# Changing a minibinder against hydroxyquinol 1,2-dioxygenase

The target was an Acinetobacter protein annotated as hydroxyquinol 1,2-dioxygenase, possibly a single domain of it. Its binding site was a largely hydrophobic stretch of β-sheet bordered by loops and short helices.

Target sequence: MSAYTTKLGSLENYEKGSIQIIQGEATNYAFSNIFEVAAMSKPYEKTVVGMNLKFVIESVLAEGQSAWYTASHDEFVIVMDGEVRVDYLKLNDPIISQDQEGTHLAGERPDGVPMGYVVLKKGHQAILPVGSAYRFEASKKSVMLIQTIKGPLSVEKWNDICIK

Starting binder, a helical protein of 71 residues: SREEKEKLREEVIEAFEKGELREFLKSLSKEDRNLAISQVIFYAFEEKSDEEGFDFQKFDKYIAKIMKDLD

Structure prediction before any mutation:
Amino acid sequence: MSAYTTKLGSLENYEKGSIQIIQGEATNYAFSNIFEVAAMSKPYEKTVVGMNLKFVIESVLAEGQSAWYTASHDEFVIVMDGEVRVDYLKLNDPIISQDQEGTHLAGERPDGVPMGYVVLKKGHQAILPVGSAYRFEASKKSVMLIQTIKGPLSVEKWNDICIK
Amino acid sequence: SREEKEKLREEVIEAFEKGELREFLKSLSKEDRNLAISQVIFYAFEEKSDEEGFDFQKFDKYIAKIMKDLD
């Protein structure tokens, strides 16, 4: 099987056979508005707005303090609007196995030590590293985009976000 | 309409590739700007295939370029 390279272009300029569309159809790309999706979401609801194989980007409304999260792989967050604090714990032992993909709840008091924090403003991004638990806090409504692997907390509601 | 969204997607991707993203986004209403930002991010997330799947390095590079121009 030969390797493929995605050709840059629009859906109208898509060249069949020169790009592999993993989900099978070029029209599977979401015509969603990241900011509208977050606005319609409950705080920290992780709504999938893009999918490439098992990898997802999720639009998230940040308001108040989230649960603690962890993953068996690196993730990252981008603040699209507003301001979000991210607190980190270095876990003493993994909470989930390496085979468990995506974001998982880390519990109310994860067994770890403080690893620092960052405050992210519009346009800022941070890694959410494997081996950590992390928690978000936002004093005003903020919009985050999280890149991760699809997992048990991922919410798919394509009919609600793509048809409009 | 979907046609208008597809046209906006084409325009923002073209502006991004030409290094004109900041100027293009400034020309839009807030609603159109948010949709355009969404579309160029989806473009960066666009499927790339090889034997190992998704190209994280390219995605991160594109995101860095996009975020620089959002101010």

Each effect below reflects a computed rating of a predicted interface; neither structures nor outcomes were measured. Every round altered the working design, the best variant up to that point, and was compared with it.

## Round 1: E47I + M67L

Binder Glu47, in helix 3, had no stable partner, while Met67, in helix 4, rested against target Ile78, Met80 and Gly123. With isoleucine and leucine in their places, the variant ranked far lower than the start. It could not be placed reliably on the target, and neither change could be singled out.

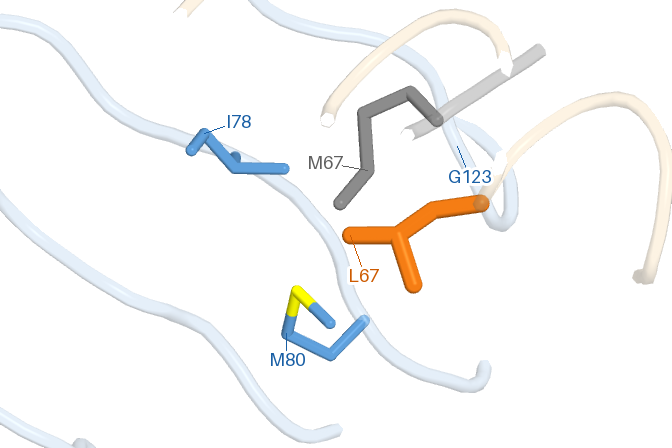
M67L overlaid on the earlier pose, with the old side chain gray, the new one orange, and target Ile78, Met80 and Gly123 blue. The close-ups each come from a single predicted structure, whose polar contacts are dashed; the text counts only contacts that most of the models share.

## Round 2: D60L

Leucine replaced binder Asp60, a helix 4 residue that only grazed target Phe76. The change was predicted to boost binding and was carried forward.

Leu60 lightly touched target Ile78 and Gln125, and the binder shifted. Among the adjustments, its Gln39 gained a hydrogen bond to the backbone of target Ser32 and its Phe56 met target Ile57, while its Ile37 and Ile41 left target Phe35 and Met80. Burying a carboxylate is costly, so an uncharged side chain probably suited this hydrophobic surface better.

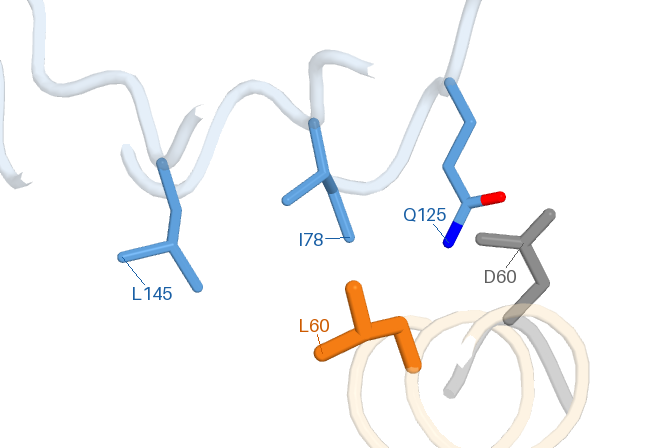
D60L in the new pose, with target Ile78, Gln125 and Leu145.

## Round 3: Q39W

Binder Gln39, which lay against target Phe31 and hydrogen-bonded to the Ser32 backbone, became tryptophan. This variant underperformed in silico. Trp39 kept the Phe31 contact without the bond, the pose moved, and binder Phe42 lost target Ser32 and Ile34. The indole may have been too bulky beside this loop.

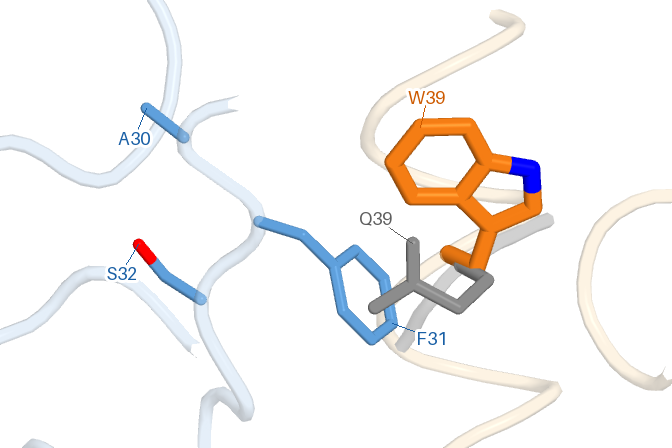
Q39W beside target Ala30, Phe31 and Ser32.

## Round 4: R9K + E47R

Binder Arg9, in helix 1, had no lasting contact, and Glu47 now brushed target Lys7 and Lys16. Changing them to lysine and arginine was predicted to be strongly deleterious. Lys9 met target Phe31, Arg47 found no partner, and binder Gln39 lost its hydrogen bond. A positive charge near two target lysines was a plausible liability, though neither change was tested alone.

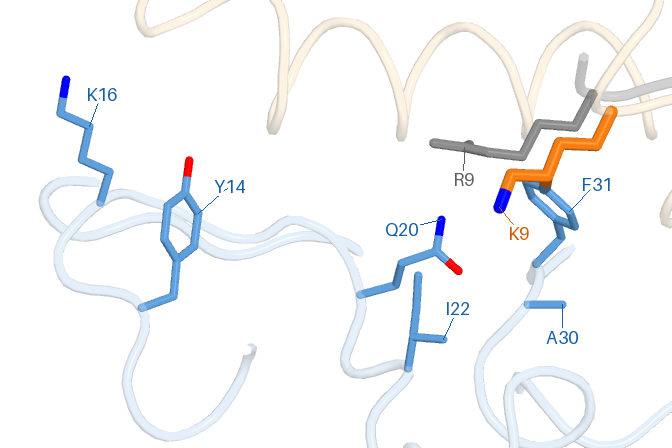
R9K with target Tyr14, Lys16, Ala30 and Phe31.

## Round 5: R9L + E10F

Leucine and phenylalanine replaced binder Arg9 and Glu10, neither of which consistently touched the target. The pair ranked lower. Leu9 reached target Ala30 and Phe10 reached target Tyr4, so the contacts did not explain the decline.

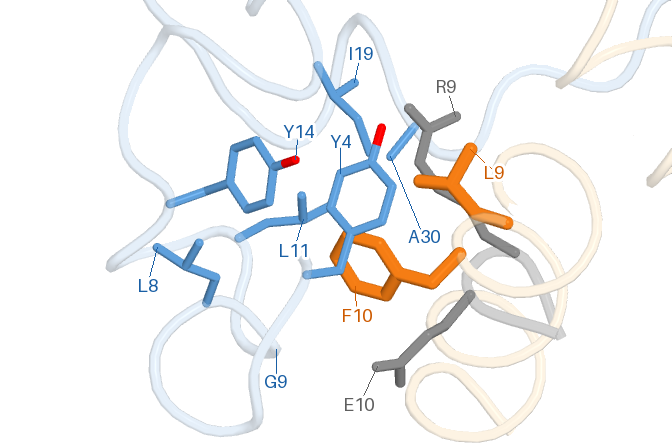
R9L + E10F with target Tyr4, Leu8, Leu11 and Ala30.

## Round 6: Q39F

Binder Gln39, still engaging target Phe31 and Ser32, became phenylalanine. Binding was predicted to diminish. The ring touched target Phe31 and Ile163, and binder Asp50 gained a salt bridge to target Lys16, but the Ser32 hydrogen bond disappeared and binder Ser38 left target Asn33. As with tryptophan, aromatic bulk seemed to disturb the neighboring fit.

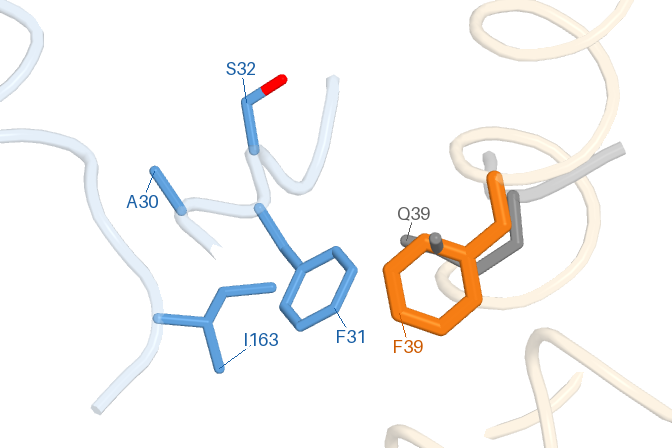
Q39F among target Phe31, Ser32 and Ile163.

## Round 7: E6M + F56E

Binder Glu6, which touched target Phe31, became methionine, and binder Phe56, seated on target Ile57 and Gln147, became glutamate. The variant ranked far lower, and its binding geometry was uncertain. Trading a ring for a charge on the hydrophobic sheet was the likelier cause, although the two effects were not separated.

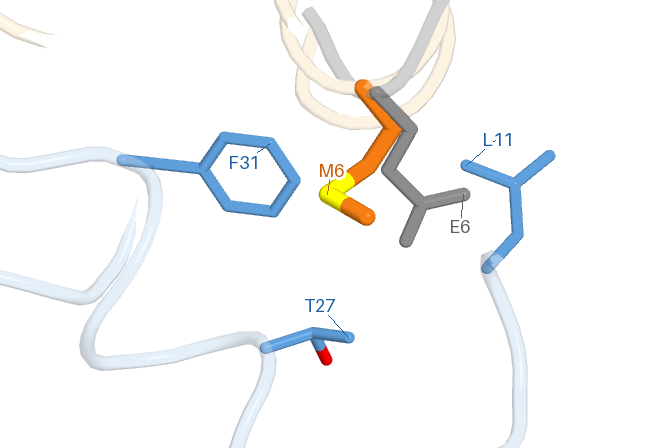
E6M overlaid on the earlier pose, with target Leu11, Thr27 and Phe31.

## Round 8: N34L

Binder Asn34, in helix 3, leaned on target Phe35. Leucine here was predicted to diminish binding sharply. No dependable complex emerged, leaving no contacts to explain why. Leucine might seem a natural partner for an aromatic ring, but this spot may have needed asparagine's flat, polar amide.

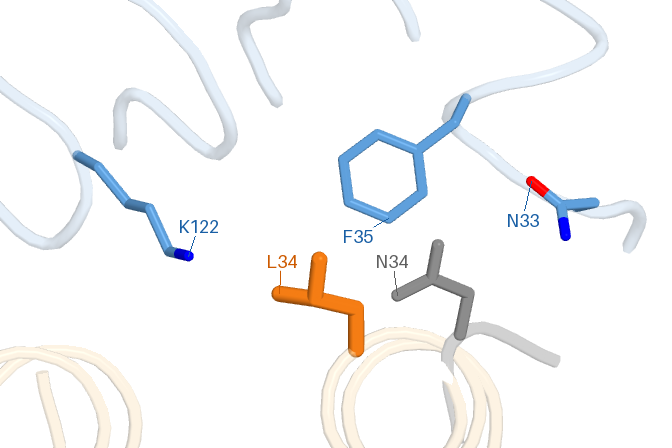
N34L near target Asn33, Phe35 and Lys122.

## Round 9: R9K + N34L

Lysine replaced the unengaged binder Arg9, while leucine again replaced Asn34 beside target Phe35. The combination heavily underperformed in silico and gave no trustworthy pose. N34L had done the same alone, so it could account for the result, and R9K offered no rescue.

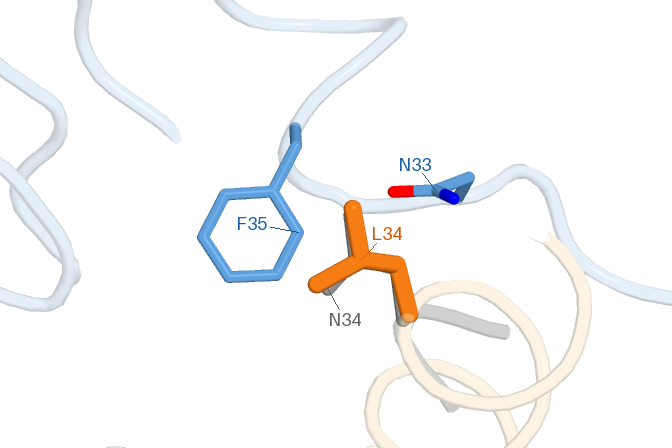
N34L with target Asn33 and Phe35.

## Round 10: L35V + F45S

Binder Leu35 touched target Asn33. Binder Phe45 nestled among target Gly50, Met51, Asn52, Phe55, Val56, Ile57 and Gln147, with a backbone hydrogen bond to Asn52. Shrinking them to valine and serine was predicted to be severely deleterious, and the binder's position became uncertain. Serine probably left the ring's pocket unfilled, though valine may also have contributed.

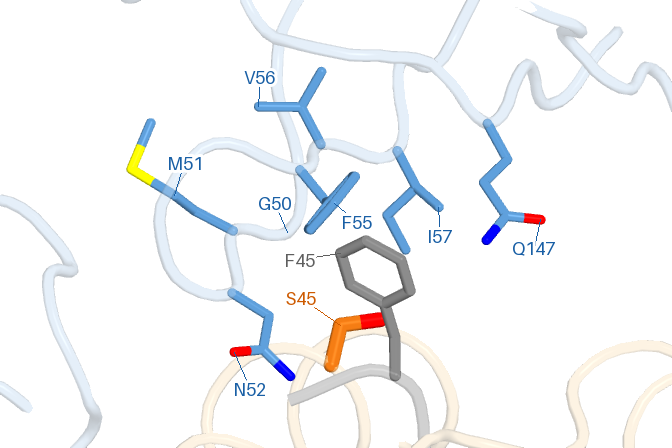
F45S overlaid on the earlier pose, with target Met51, Asn52, Phe55 and Ile57.

## Round 11: E6L

Binder Glu6 touched target Phe31 and, in the starting design, had sat close to target Glu12. With leucine there, the variant ranked higher and became the working design, now carrying E6L + D60L.

Leu6 settled against target Thr27 and Ala30, and binder Arg2 reached target Lys164. The gain plausibly came from nonpolar packing at the rim of the site, perhaps helped by removing an acid from near another acid.

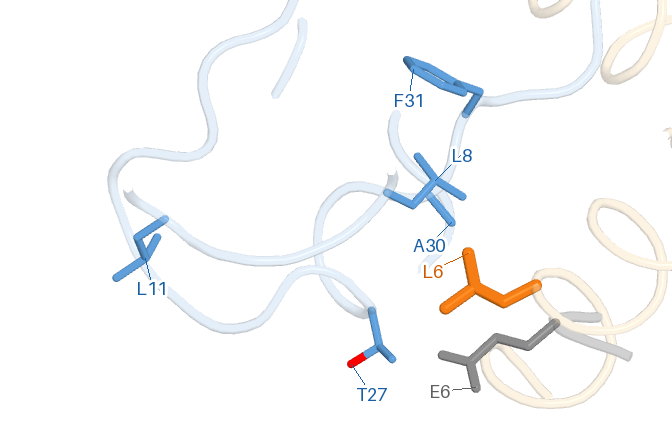
E6L with target Leu11, Thr27, Ala30 and Phe31.

## Round 12: M67Q

Binder Met67, now lying against target Met80 and Lys122, became glutamine. This ranked far lower, with no convincing placement on the target. Because the two side chains are similar in length, the loss of hydrophobic character was the likely problem.

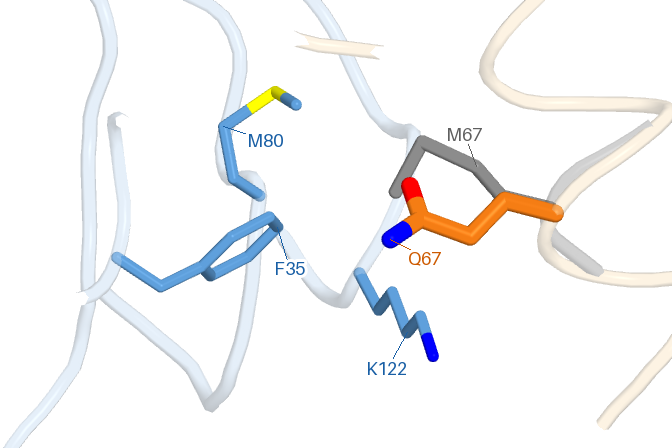
M67Q overlaid on the earlier pose, with target Phe35, Met80 and Lys122.

## Round 13: M67N

The same binder methionine, beside target Met80 and Lys122, became asparagine. The change was predicted to be deleterious. Asn67 only skimmed target Phe35, Met80 and Lys122. Binder Ala64 met target Met80, and binder Lys30 came near the like-charged target Lys122. A polar amide again seemed a poor substitute for methionine, though it was unclear why the shorter one cost less.

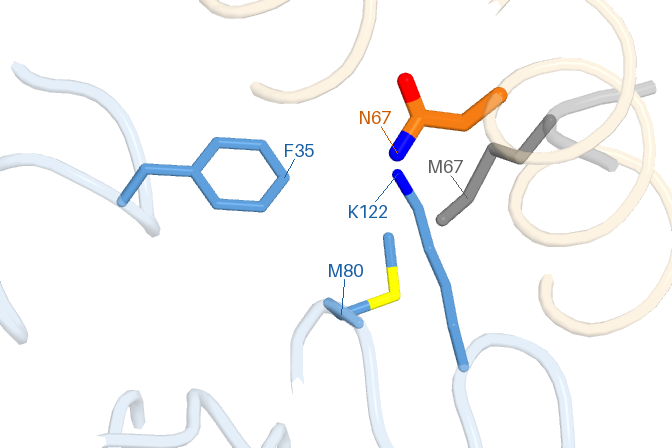
M67N facing target Phe35, Met80 and Lys122.

## Round 14: S38G + E51M

Binder Ser38 fitted against target Asn33 and Ile34 and hydrogen-bonded to the Ile34 backbone, whereas binder Glu51 sat in a loop without a partner. Substituting glycine and methionine was predicted to diminish binding greatly.

Gly38 hardly reached Ile34, and Met51 stayed unengaged. Despite some new contacts elsewhere, binder Gln39, Phe42 and Phe56 each lost an interaction. Glycine removes the hydroxyl and tends to loosen helices, making it the likelier, though unproven, cause.

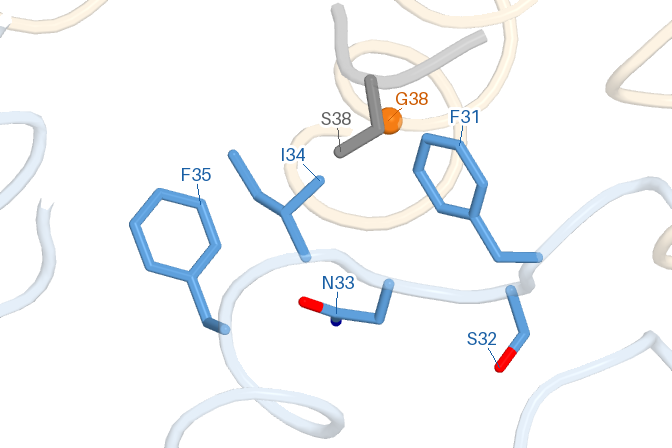
S38G alongside target Asn33, Ile34 and Phe35.

## Round 15: E17Y

Tyrosine replaced binder Glu17, a helix 1 residue without a regular target contact. The change was predicted to be neutral and was not kept. Tyr17 found no partner either, suggesting that the position lay outside the interface.

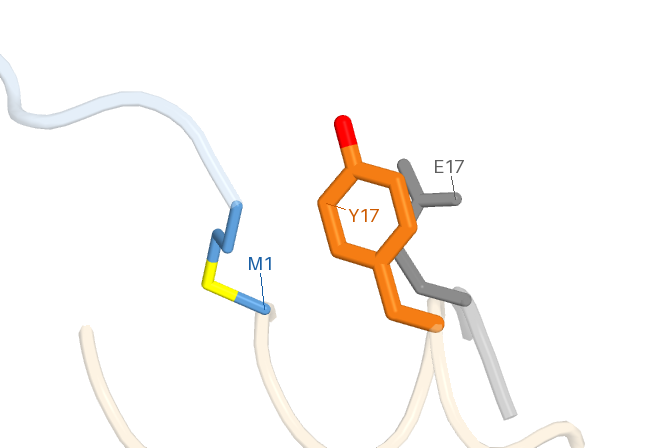
E17Y with target Met1.

## Round 16: L6H + F42I

Binder Leu6 touched target Thr27 and Ala30, while binder Phe42 covered target Ser32, Ile34, Val49 and Ile57. With histidine and isoleucine at these positions, the variant outperformed the working design in silico, and both changes were kept.

His6 hydrogen-bonded to the backbones of target Asn28 and Ala30 and lay against Asn28 and Tyr29. Ile42 contacted target Phe31 and Val49, and binder Ile41 picked up target Ile34. Histidine may have secured helix 1 while the smaller isoleucine let helix 3 repack, but neither could be credited alone.

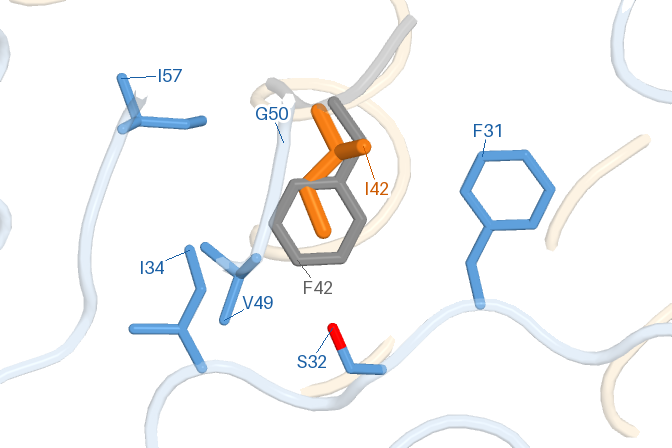
F42I among target Phe31, Ile34, Val49 and Ile57.

## Round 17: F45R

Arginine replaced binder Phe45 in the pocket that included target Met51, Phe55 and Ile57. The variant ranked far lower and had no credible bound arrangement. Arginine is large but charged and flexible, so, in line with the serine variant, the pocket appeared to need hydrophobic bulk.

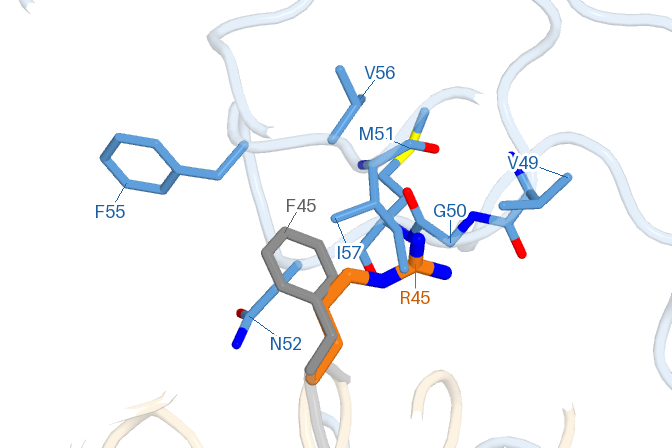
F45R overlaid on the earlier pose, with target Met51, Asn52, Phe55 and Ile57.

## Round 18: Q39E

Binder Gln39 by now touched target Phe31 and hydrogen-bonded to its backbone. Glutamate here ranked about the same, and glutamine stayed. Glu39 preserved the packing without the bond, while binder Arg2 lost target Ile163. Although the background had changed, this suggested that the aromatic replacements had suffered more from bulk than from a missing hydrogen bond.

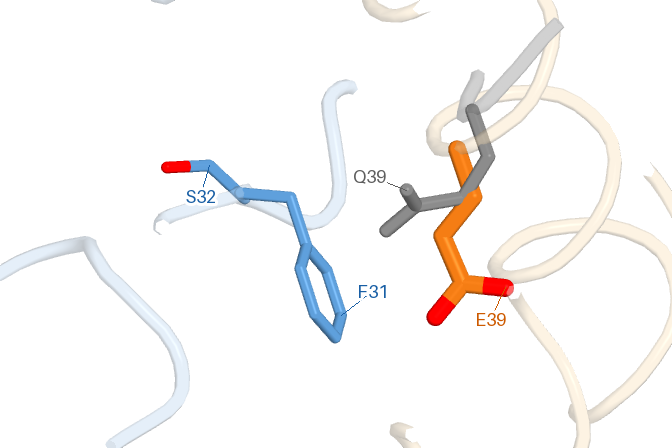
Q39E next to target Phe31 and Ser32.

## Round 19: D50M

Binder Asp50, a loop residue just within reach of target Asn52, became methionine. The predicted effect was neutral, and the change was set aside. Met50 lay against target Asn52 and Phe55, and binder Glu46 gained a backbone hydrogen bond to Asn52. The contacts did not reveal why these additions brought no benefit.

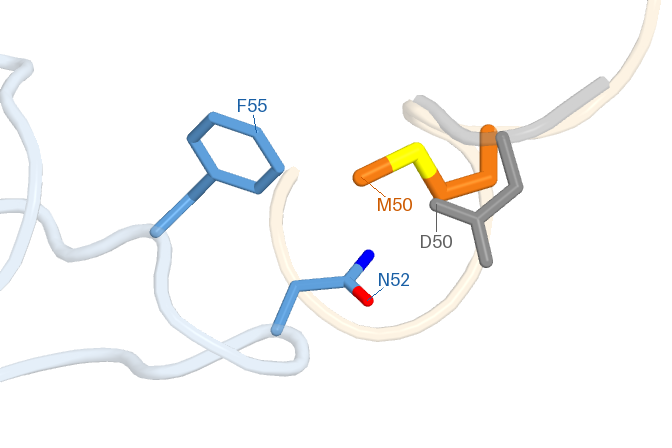
D50M beside target Asn52 and Phe55.

## The resulting design: E6H + F42I + D60L

The best design overall came from round 16. It ranked far higher than the start, and its interface was predicted with confidence.

Final sequence: SREEKHKLREEVIEAFEKGELREFLKSLSKEDRNLAISQVIIYAFEEKSDEEGFDFQKFLKYIAKIMKDLD

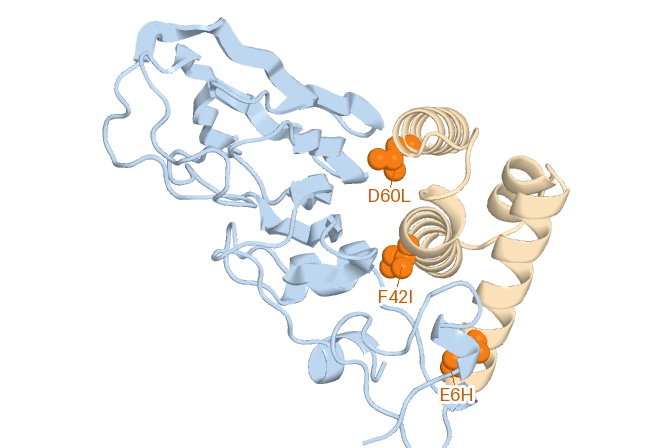
The whole complex, with the target pale blue, the binder pale orange, and the side chains of E6H + F42I + D60L as orange spheres.

## What this target wants from a binder

The predictions favored a hydrophobic core built from binder helices 3 and 4. Binder Phe45 filled the pocket around target Met51, Phe55 and Ile57, supported by binder Ile41, Ile42 and Phe56. Further along the sheet, nonpolar side chains were preferred at binder positions 60 and 67, with leucine on target Ile78 and methionine on target Met80.

Along target residues 28 to 35, the predictions favored modestly sized polar side chains, several of them bonding to the backbone: binder His6, Asn34 and Ser38, and glutamine or glutamate at position 39. Leucine also ranked above glutamate at position 6. At the edges, binder Glu46 and Asp71 formed modelled salt bridges with target Lys16 and Lys122, though neither was varied.

The predictions argued against a charge at binder position 45, aspartate at 60, amides at 67, aromatic rings at 39 and leucine at 34. Serine at 45, glycine at 38, arginine at 47 and glutamate at 56 were also suspect, but appeared only in paired changes. Extra hydrophobic contacts from positions 9, 10 and 50 brought no predicted gain in binding.